A nanobody against a rubredoxin loop site

A cysteine sits at the heart of this site, in a stretch of loop flanked by an asparagine and a glycine. The target is a rubredoxin from Hyphomicrobiales, possibly one domain of a longer protein, and the binder is a 120-residue nanobody. All structures here are computed, and effects on binding are judged by a model rather than by experiment.

Target sequence: MLLVTDTRRGLLALLAAALGVVALRRQARADEPSRDCPTRDCGWVYDPAIGDPDHGVPPGVAFADLPDDWACPNCGRIKDLW

Starting nanobody: QVQLVESGGGLVQAGGSLRLSCAASGSIIRIFLVGWYRQAPGKQREVVATSDHRGIPTYADSVKGRFTISRDNDKNTVDLQMNNLKPEDTADYYCRANILEGSGEVDIYWGQGTQVTVSS

Predicted starting complex, target first:
Amino acid sequence: MLLVTDTRRGLLALLAAALGVVALRRQARADEPSRDCPTRDCGWVYDPAIGDPDHGVPPGVAFADLPDDWACPNCGRIKDLW
Amino acid sequence: QVQLVESGGGLVQAGGSLRLSCAASGSIIRIFLVGWYRQAPGKQREVVATSDHRGIPTYADSVKGRFTISRDNDKNTVDLQMNNLKPEDTADYYCRANILEGSGEVDIYWGQGTQVTVSS
Repeated sequence: MLLVTDTRRGLLALLAAALGVVALRRQARADEPSRDCPTRDCGWVYDPAIGDPDHGVPPGVAFADLPDDWACPNCGRIKDLW
Repeated sequence: QVQLVESGGGLVQAGGSLRLSCAASGSIIRIFLVGWYRQAPGKQREVVATSDHRGIPTYADSVKGRFTISRDNDKNTVDLQMNNLKPEDTADYYCRANILEGSGEVDIYWGQGTQVTVSS
């Protein structure tokens, strides 16, 4: 039955597309840069790979996606002034 | 230029109370994180209490239930009410604030400190 062969080709193409989408999303998140706190002498770094878990921000959150009321945990500089 | 000035330190007997005050002066638009820190002779400076940009307080374990931080954004002051004082609270107490200045710059400021001595 040749339908099994055609289904395999269609299934492999779907799996390759799905893996490509997943890889692209993970690479985009891995490419998110750390941001240094702009406050002089603060020295704190927001690293998306770490997040800010003590303030409810898990790993994998880009800076732009931080809550609007988030501030630097070291000096308190508000997000809007980063 | 912004200046922080602490007041209210002094000598007090164990079990007593003091109220520290920190007054910020100069061209100030907004105070973000502000708090009290202390340093006893021969020790490193440690955080005592902070009030974040939302006004939410955080306290060191050693002072919880005894100390209360409060801020007055209209007067640009932050106070530390210290109750049931113990000899181990003896230290220089410093105010620290992250301030948006009239220039548009955001900087960290420290006061020069006020001494608290708790006698047994």

Numbering is sequential along each chain, with no antibody scheme. The cysteine is the target's Cys75, and the nanobody starts with Leu33, Asn98 and Ile108 against it. Nearby, the target offers the hydrophobic side chains of Ile78 and Leu81 and the charges of Asp69 and Arg77. Each step mutates the working design, the best so far, and is compared with it.

Step 1 puts aspartate in place of Asn98, in the nanobody's CDR3, and the calculation disfavors it. Asn98 rests on the target's Cys75 and hydrogen-bonds to the backbone of Arg77, whereas the variant has no reliable predicted pose. Aspartate keeps the shape but swaps a hydrogen-bond donor for a negative charge, which may be costly to bury.

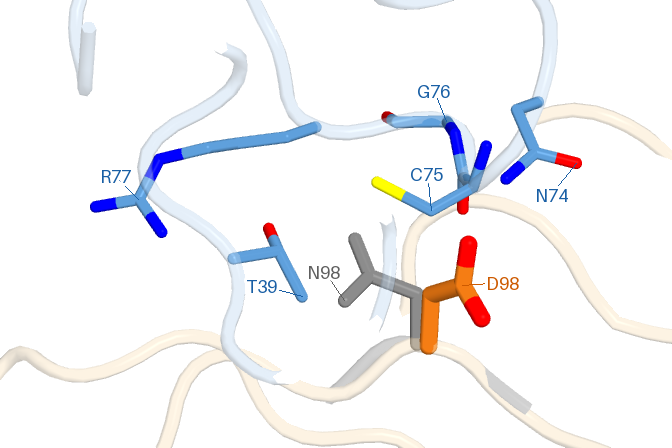
Aspartate in place of Asn98, laid onto the earlier design's pose near the target's Cys75 and Arg77, with the old side chain gray, the new one orange and target residues blue. Each close-up shows one of several predicted models, with close polar atoms joined by dashes; only those that persist from model to model count as bonds in the text.

Step 2, tyrosine in place of the nanobody's Asn98, is disfavored. The model cannot place this variant with confidence, so its contacts are unknown. A large, rigid ring may not fit where asparagine meets the target's Cys75 and Arg77.

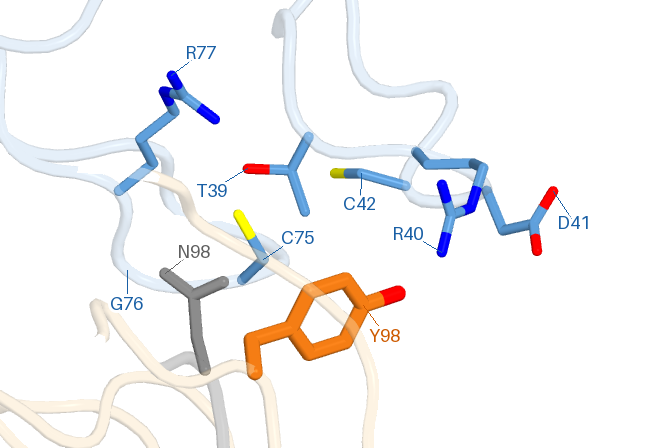
Tyrosine in place of Asn98, with the target's Cys42, Cys75 and Arg77.

In step 3, tyrosine in place of Ile108 in CDR3 is disfavored by the calculation. Isoleucine lies against the target's Thr39, Cys42 and Cys75, and no dependable complex emerges with tyrosine. This patch may suit a compact aliphatic group better than a long aromatic one.

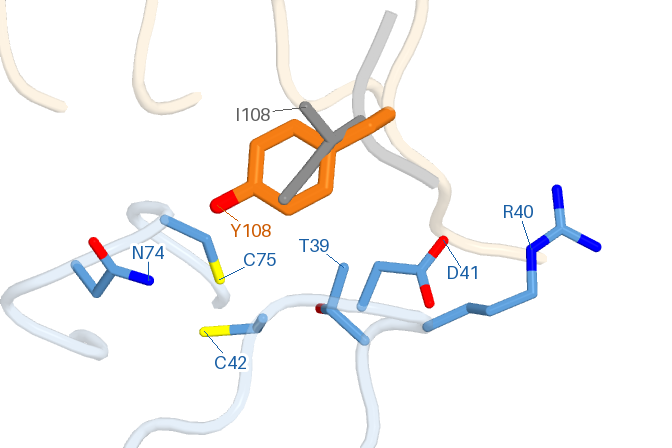
Tyrosine in place of Ile108, with the target's Thr39, Cys42 and Cys75.

Step 4 tries tryptophan in place of Leu100, also in CDR3, and the calculation goes against it. Leucine makes a hydrophobic contact with the target's Leu81, while the variant's binding mode is uncertain. Tryptophan offers more nonpolar surface, but that is useful only where there is room for it.

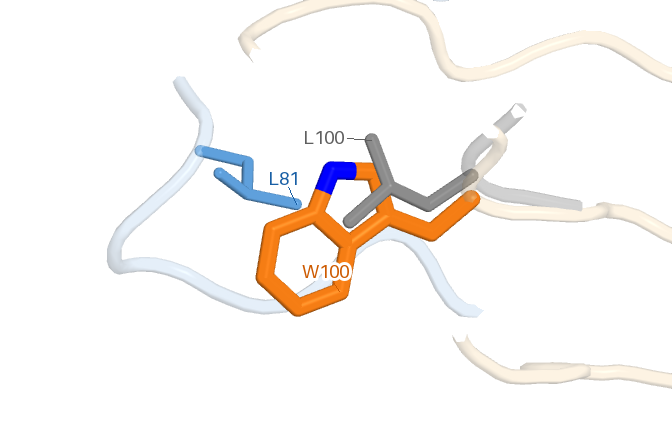
Tryptophan in place of Leu100, beside the target's Leu81.

Leucine in place of Arg96 in CDR3, step 5, is disfavored. The arginine hydrogen-bonds to the backbone of the target's Asn74. Leucine has neither the reach nor the donor groups for that bond, a plausible reason why the model no longer settles on a pose.

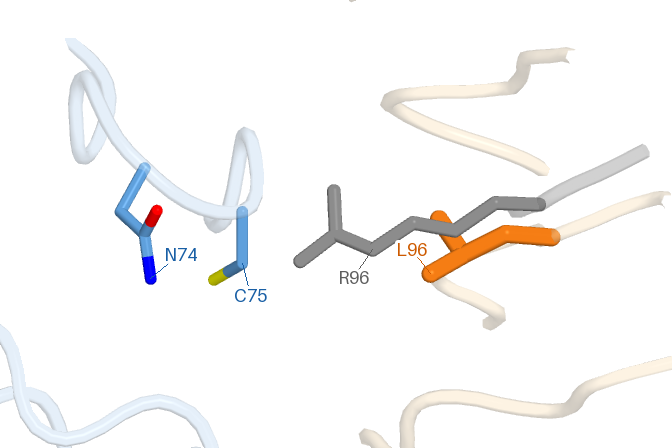
Leucine in place of Arg96, near the target's Asn74 and Cys75.

Step 6 places glutamine at the nanobody's Asn98, and the calculation prefers the working design. Glutamine keeps the amide but holds it one carbon farther out, perhaps spoiling the bond to the target's Arg77 backbone. The predicted complex is too uncertain to confirm this.

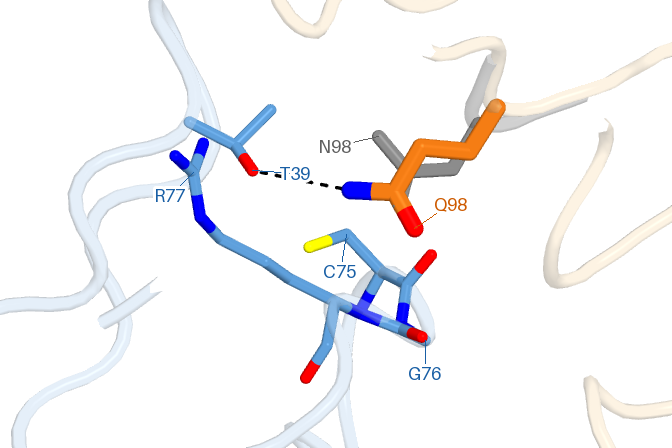
Glutamine in place of Asn98, with the target's Cys75, Gly76 and Arg77.

Step 7 combines phenylalanine in place of Leu100 with alanine in place of Ile108, a pair the calculation disfavors. One mutation enlarges the side chain facing the target's Leu81, and the other trims the one covering Thr39, Cys42 and Cys75. There is no trustworthy pose, and either change could be responsible.

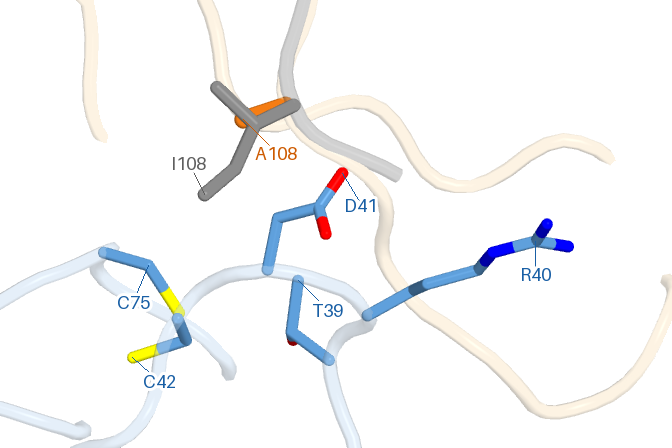
Alanine in place of Ile108, laid onto the earlier design's pose near the target's Thr39, Cys42 and Cys75.

With alanine in place of Leu33 in CDR1, step 8 is disfavored. Leucine covers the target's Cys75 and Gly76, and the variant cannot be positioned reliably. Glycine leaves its backbone open to close approach, and a lone methyl group probably falls short of that surface.

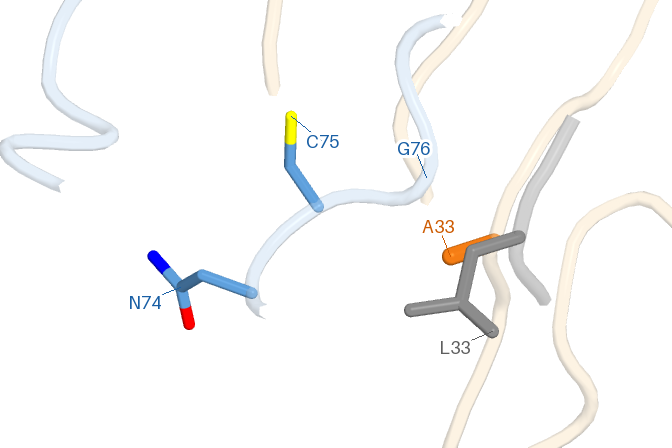
Alanine in place of Leu33, with the target's Cys75 and Gly76.

Step 9 puts isoleucine in place of Phe32 in CDR1, and the calculation disfavors it. The ring lies against the target's Ile78 and Leu81, whereas the isoleucine variant gives no convincing complex. Both side chains are hydrophobic, so shape may matter here, with isoleucine branching close to the backbone.

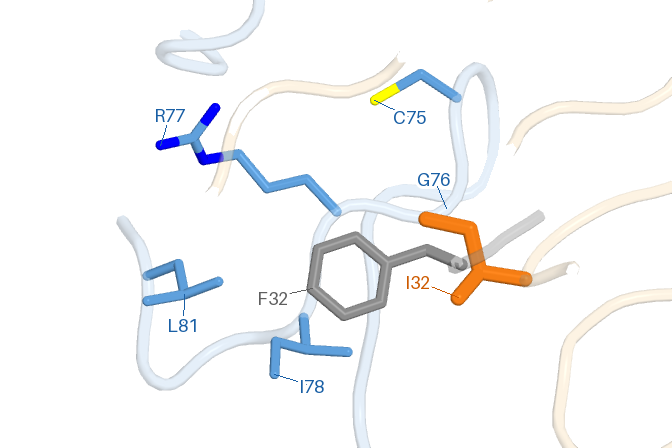
Isoleucine in place of Phe32, with the target's Ile78 and Leu81.

Step 10 puts asparagine in place of Phe32, and the calculation favors it. The packing on the target's Ile78 and Leu81 gives way to a glancing touch on Gly76 and Ile78, which does not explain the gain. Elsewhere, the nanobody's Asn98 acquires a hydrogen bond to the Cys75 backbone, so the benefit may be indirect. The working design now carries Asn32.

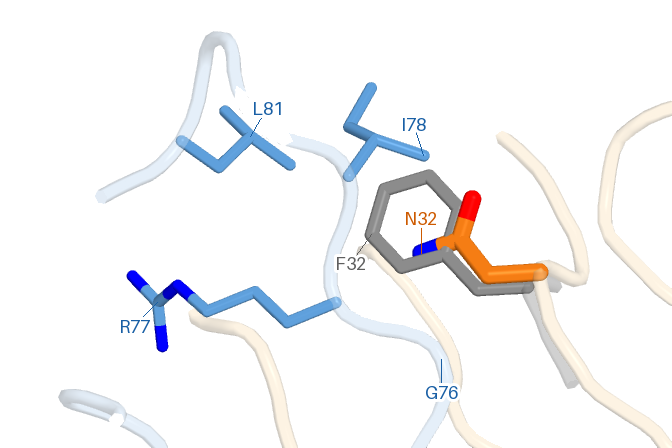
Asparagine in place of Phe32, with the target's Gly76, Ile78 and Leu81.

Step 11 pairs tyrosine in place of Asn32 with leucine in place of Asn98, and is strongly favored. Tyr32 restores ring packing on the target's Ile78 and Leu81. Leu98 gives up the hydrogen bond to Cys75 but lies along Cys75, Gly76 and Arg77. Meanwhile the nanobody's His53 loses contact with the target's Ala71, and its Leu100 with Leu81. Broader nonpolar contact plausibly outweighs these losses, though the step cannot divide the credit between the mutations. Both enter the working design.

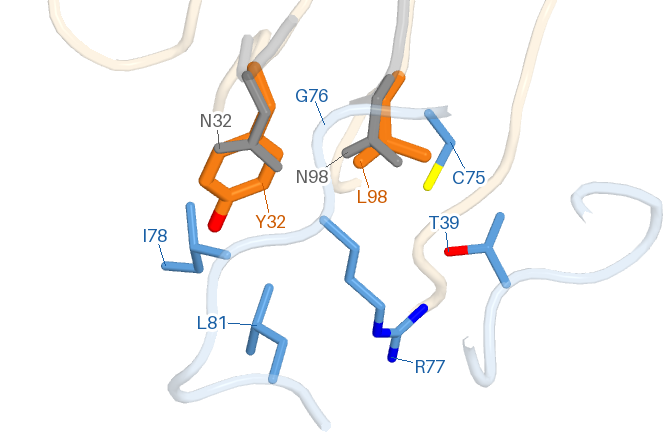
Tyrosine in place of Asn32 and leucine in place of Asn98, with the target's Cys75, Gly76, Arg77, Ile78 and Leu81.

In step 12, the calculation favors proline in place of Val106 in CDR3. Valine touches only the target's Arg77, while proline reaches Leu81 too, and the nanobody's neighboring Glu105 forms a salt bridge with Arg77. Proline restricts the backbone and may hold the loop in a shape that suits both contacts. Pro106 is carried forward.

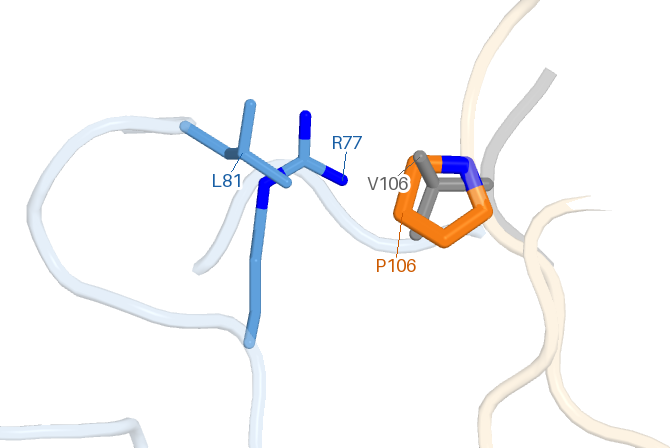
Proline in place of Val106, with the target's Arg77 and Leu81.

Serine in place of the nanobody's Tyr32, step 13, is strongly disfavored. Serine hydrogen-bonds to the backbone of the target's Gly76, and His53 regains its contact with Ala71, but the ring's packing on Ile78 and Leu81 is gone. In this design, the new contacts appear to be poor compensation for that hydrophobic cover.

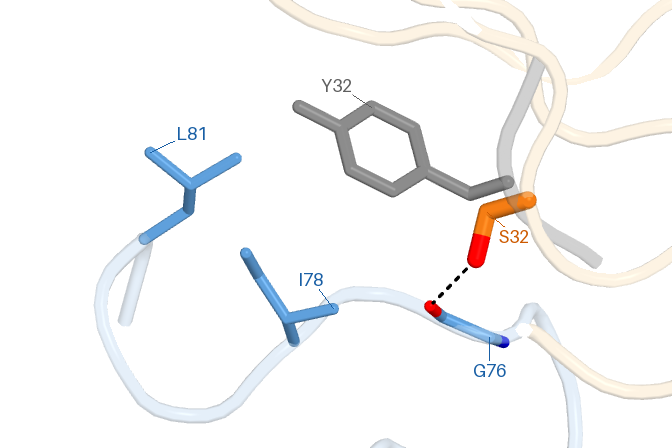
Serine in place of Tyr32, with the target's Gly76, Ile78 and Leu81.

Step 14 puts phenylalanine in place of Tyr32, and the calculation is essentially indifferent. The ring still meets the target's Ile78 and Leu81, although the nanobody's Pro106 slips away from Leu81. Read with the serine result, this suggests that the ring matters and the hydroxyl adds little. The working design keeps Tyr32.

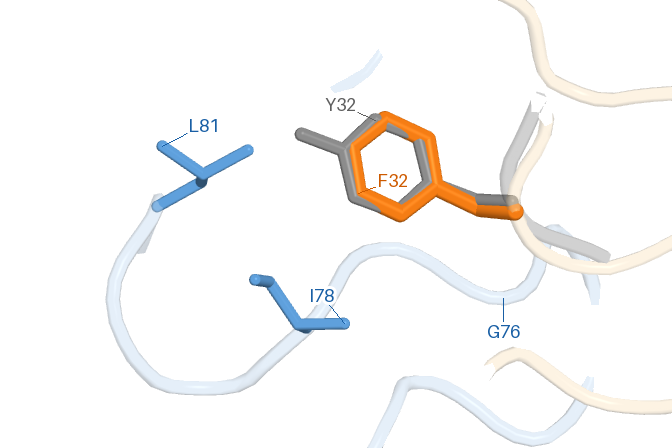
Phenylalanine in place of Tyr32, with the target's Ile78 and Leu81.

Step 15, lysine in place of His53 in CDR2, is heavily disfavored. Histidine hydrogen-bonds to the backbone of the target's Asp69 and leans on Ile78, and lysine keeps only the latter contact. Its positive charge finds no salt bridge with Asp69, and the lost backbone bond is a likely cost.

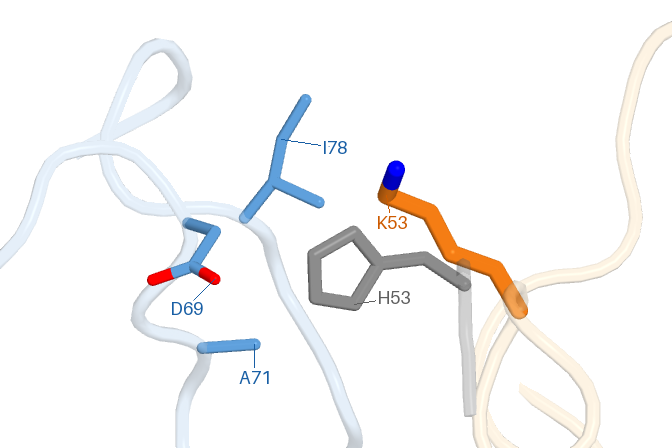
Lysine in place of His53, with the target's Asp69, Ala71 and Ile78.

For step 16, aspartate in place of His53, the calculation is strongly unfavorable. The bond to the target's Asp69 backbone disappears and Ile78 is only grazed. Repulsion from Asp69 may contribute, but since both charges fare badly, the simpler inference is that histidine's ring supplies hydrogen bonding and packing together.

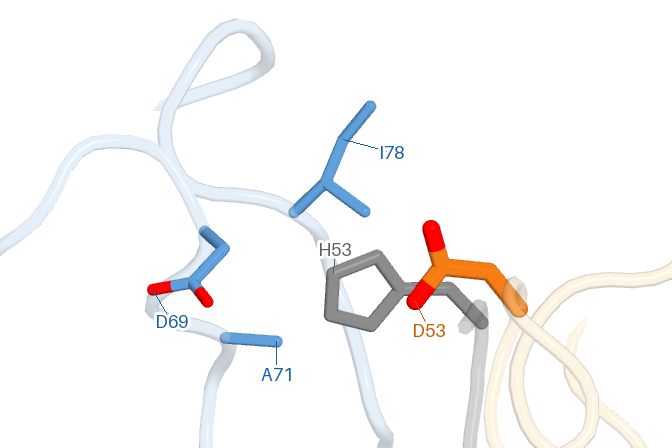
Aspartate in place of His53, with the target's Asp69, Ala71 and Ile78.

Step 17 joins methionine in place of Leu33 with serine in place of Leu98, and the calculation strongly disfavors the pair. Both leucines cover the target's Cys75 and Gly76, with Leu98 extending to Arg77, and without them the pose is unresolved. A more flexible chain and a small polar one may leave this surface poorly covered, but their effects cannot be separated.

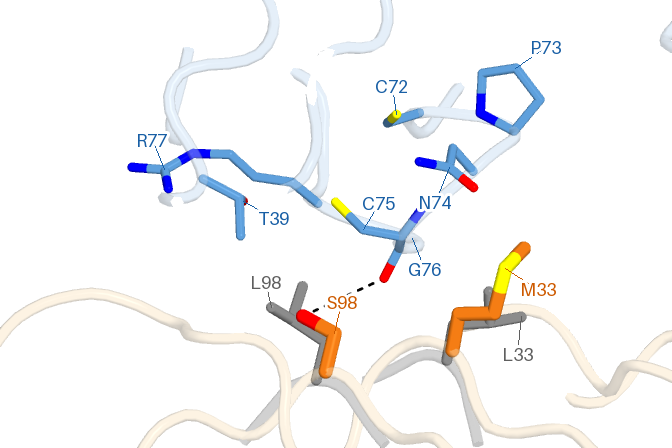
Methionine in place of Leu33 and serine in place of Leu98, around the target's Cys75, Gly76 and Arg77.

The best design overall is the one from step 12, with tyrosine in place of Phe32, leucine in place of Asn98 and proline in place of Val106. The calculation favors it over the start by a wide margin and predicts its interface confidently.

Final nanobody: QVQLVESGGGLVQAGGSLRLSCAASGSIIRIYLVGWYRQAPGKQREVVATSDHRGIPTYADSVKGRFTISRDNDKNTVDLQMNNLKPEDTADYYCRALILEGSGEPDIYWGQGTQVTVSS

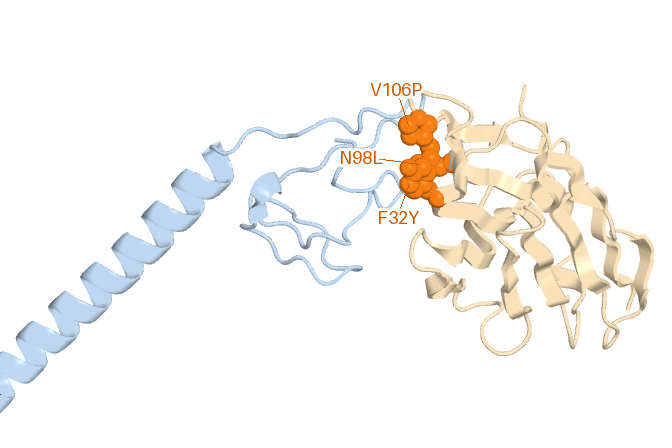
The whole final complex, with the target pale blue, the nanobody pale orange and side chains that differ from the start as orange spheres.

For this target, the predictions favor medium-sized aliphatic side chains around Cys75: the nanobody's Leu33 and Leu98 over Cys75 and Gly76, and Ile108 toward Thr39 and Cys42. With Leu98 present, they favor an aromatic ring at position 32, tyrosine or phenylalanine, against the target's Ile78 and Leu81. Proline suits position 106, alongside Glu105 paired with the target's Arg77. Among the polar contacts, they favor keeping His53 and Arg96 on the backbones of the target's Asp69 and Asn74. The nanobody's Arg54 also forms a salt bridge with Asp69, though no step tests it.

The predictions argue against large rings at nanobody positions 98 and 108, tryptophan at 100, aspartate or glutamine at 98, alanine at 33, leucine at 96, and lysine or aspartate at 53. At position 32 they disfavor isoleucine and serine, yet asparagine is favored over phenylalanine while Asn98 is present, so that position is best chosen together with its neighbors.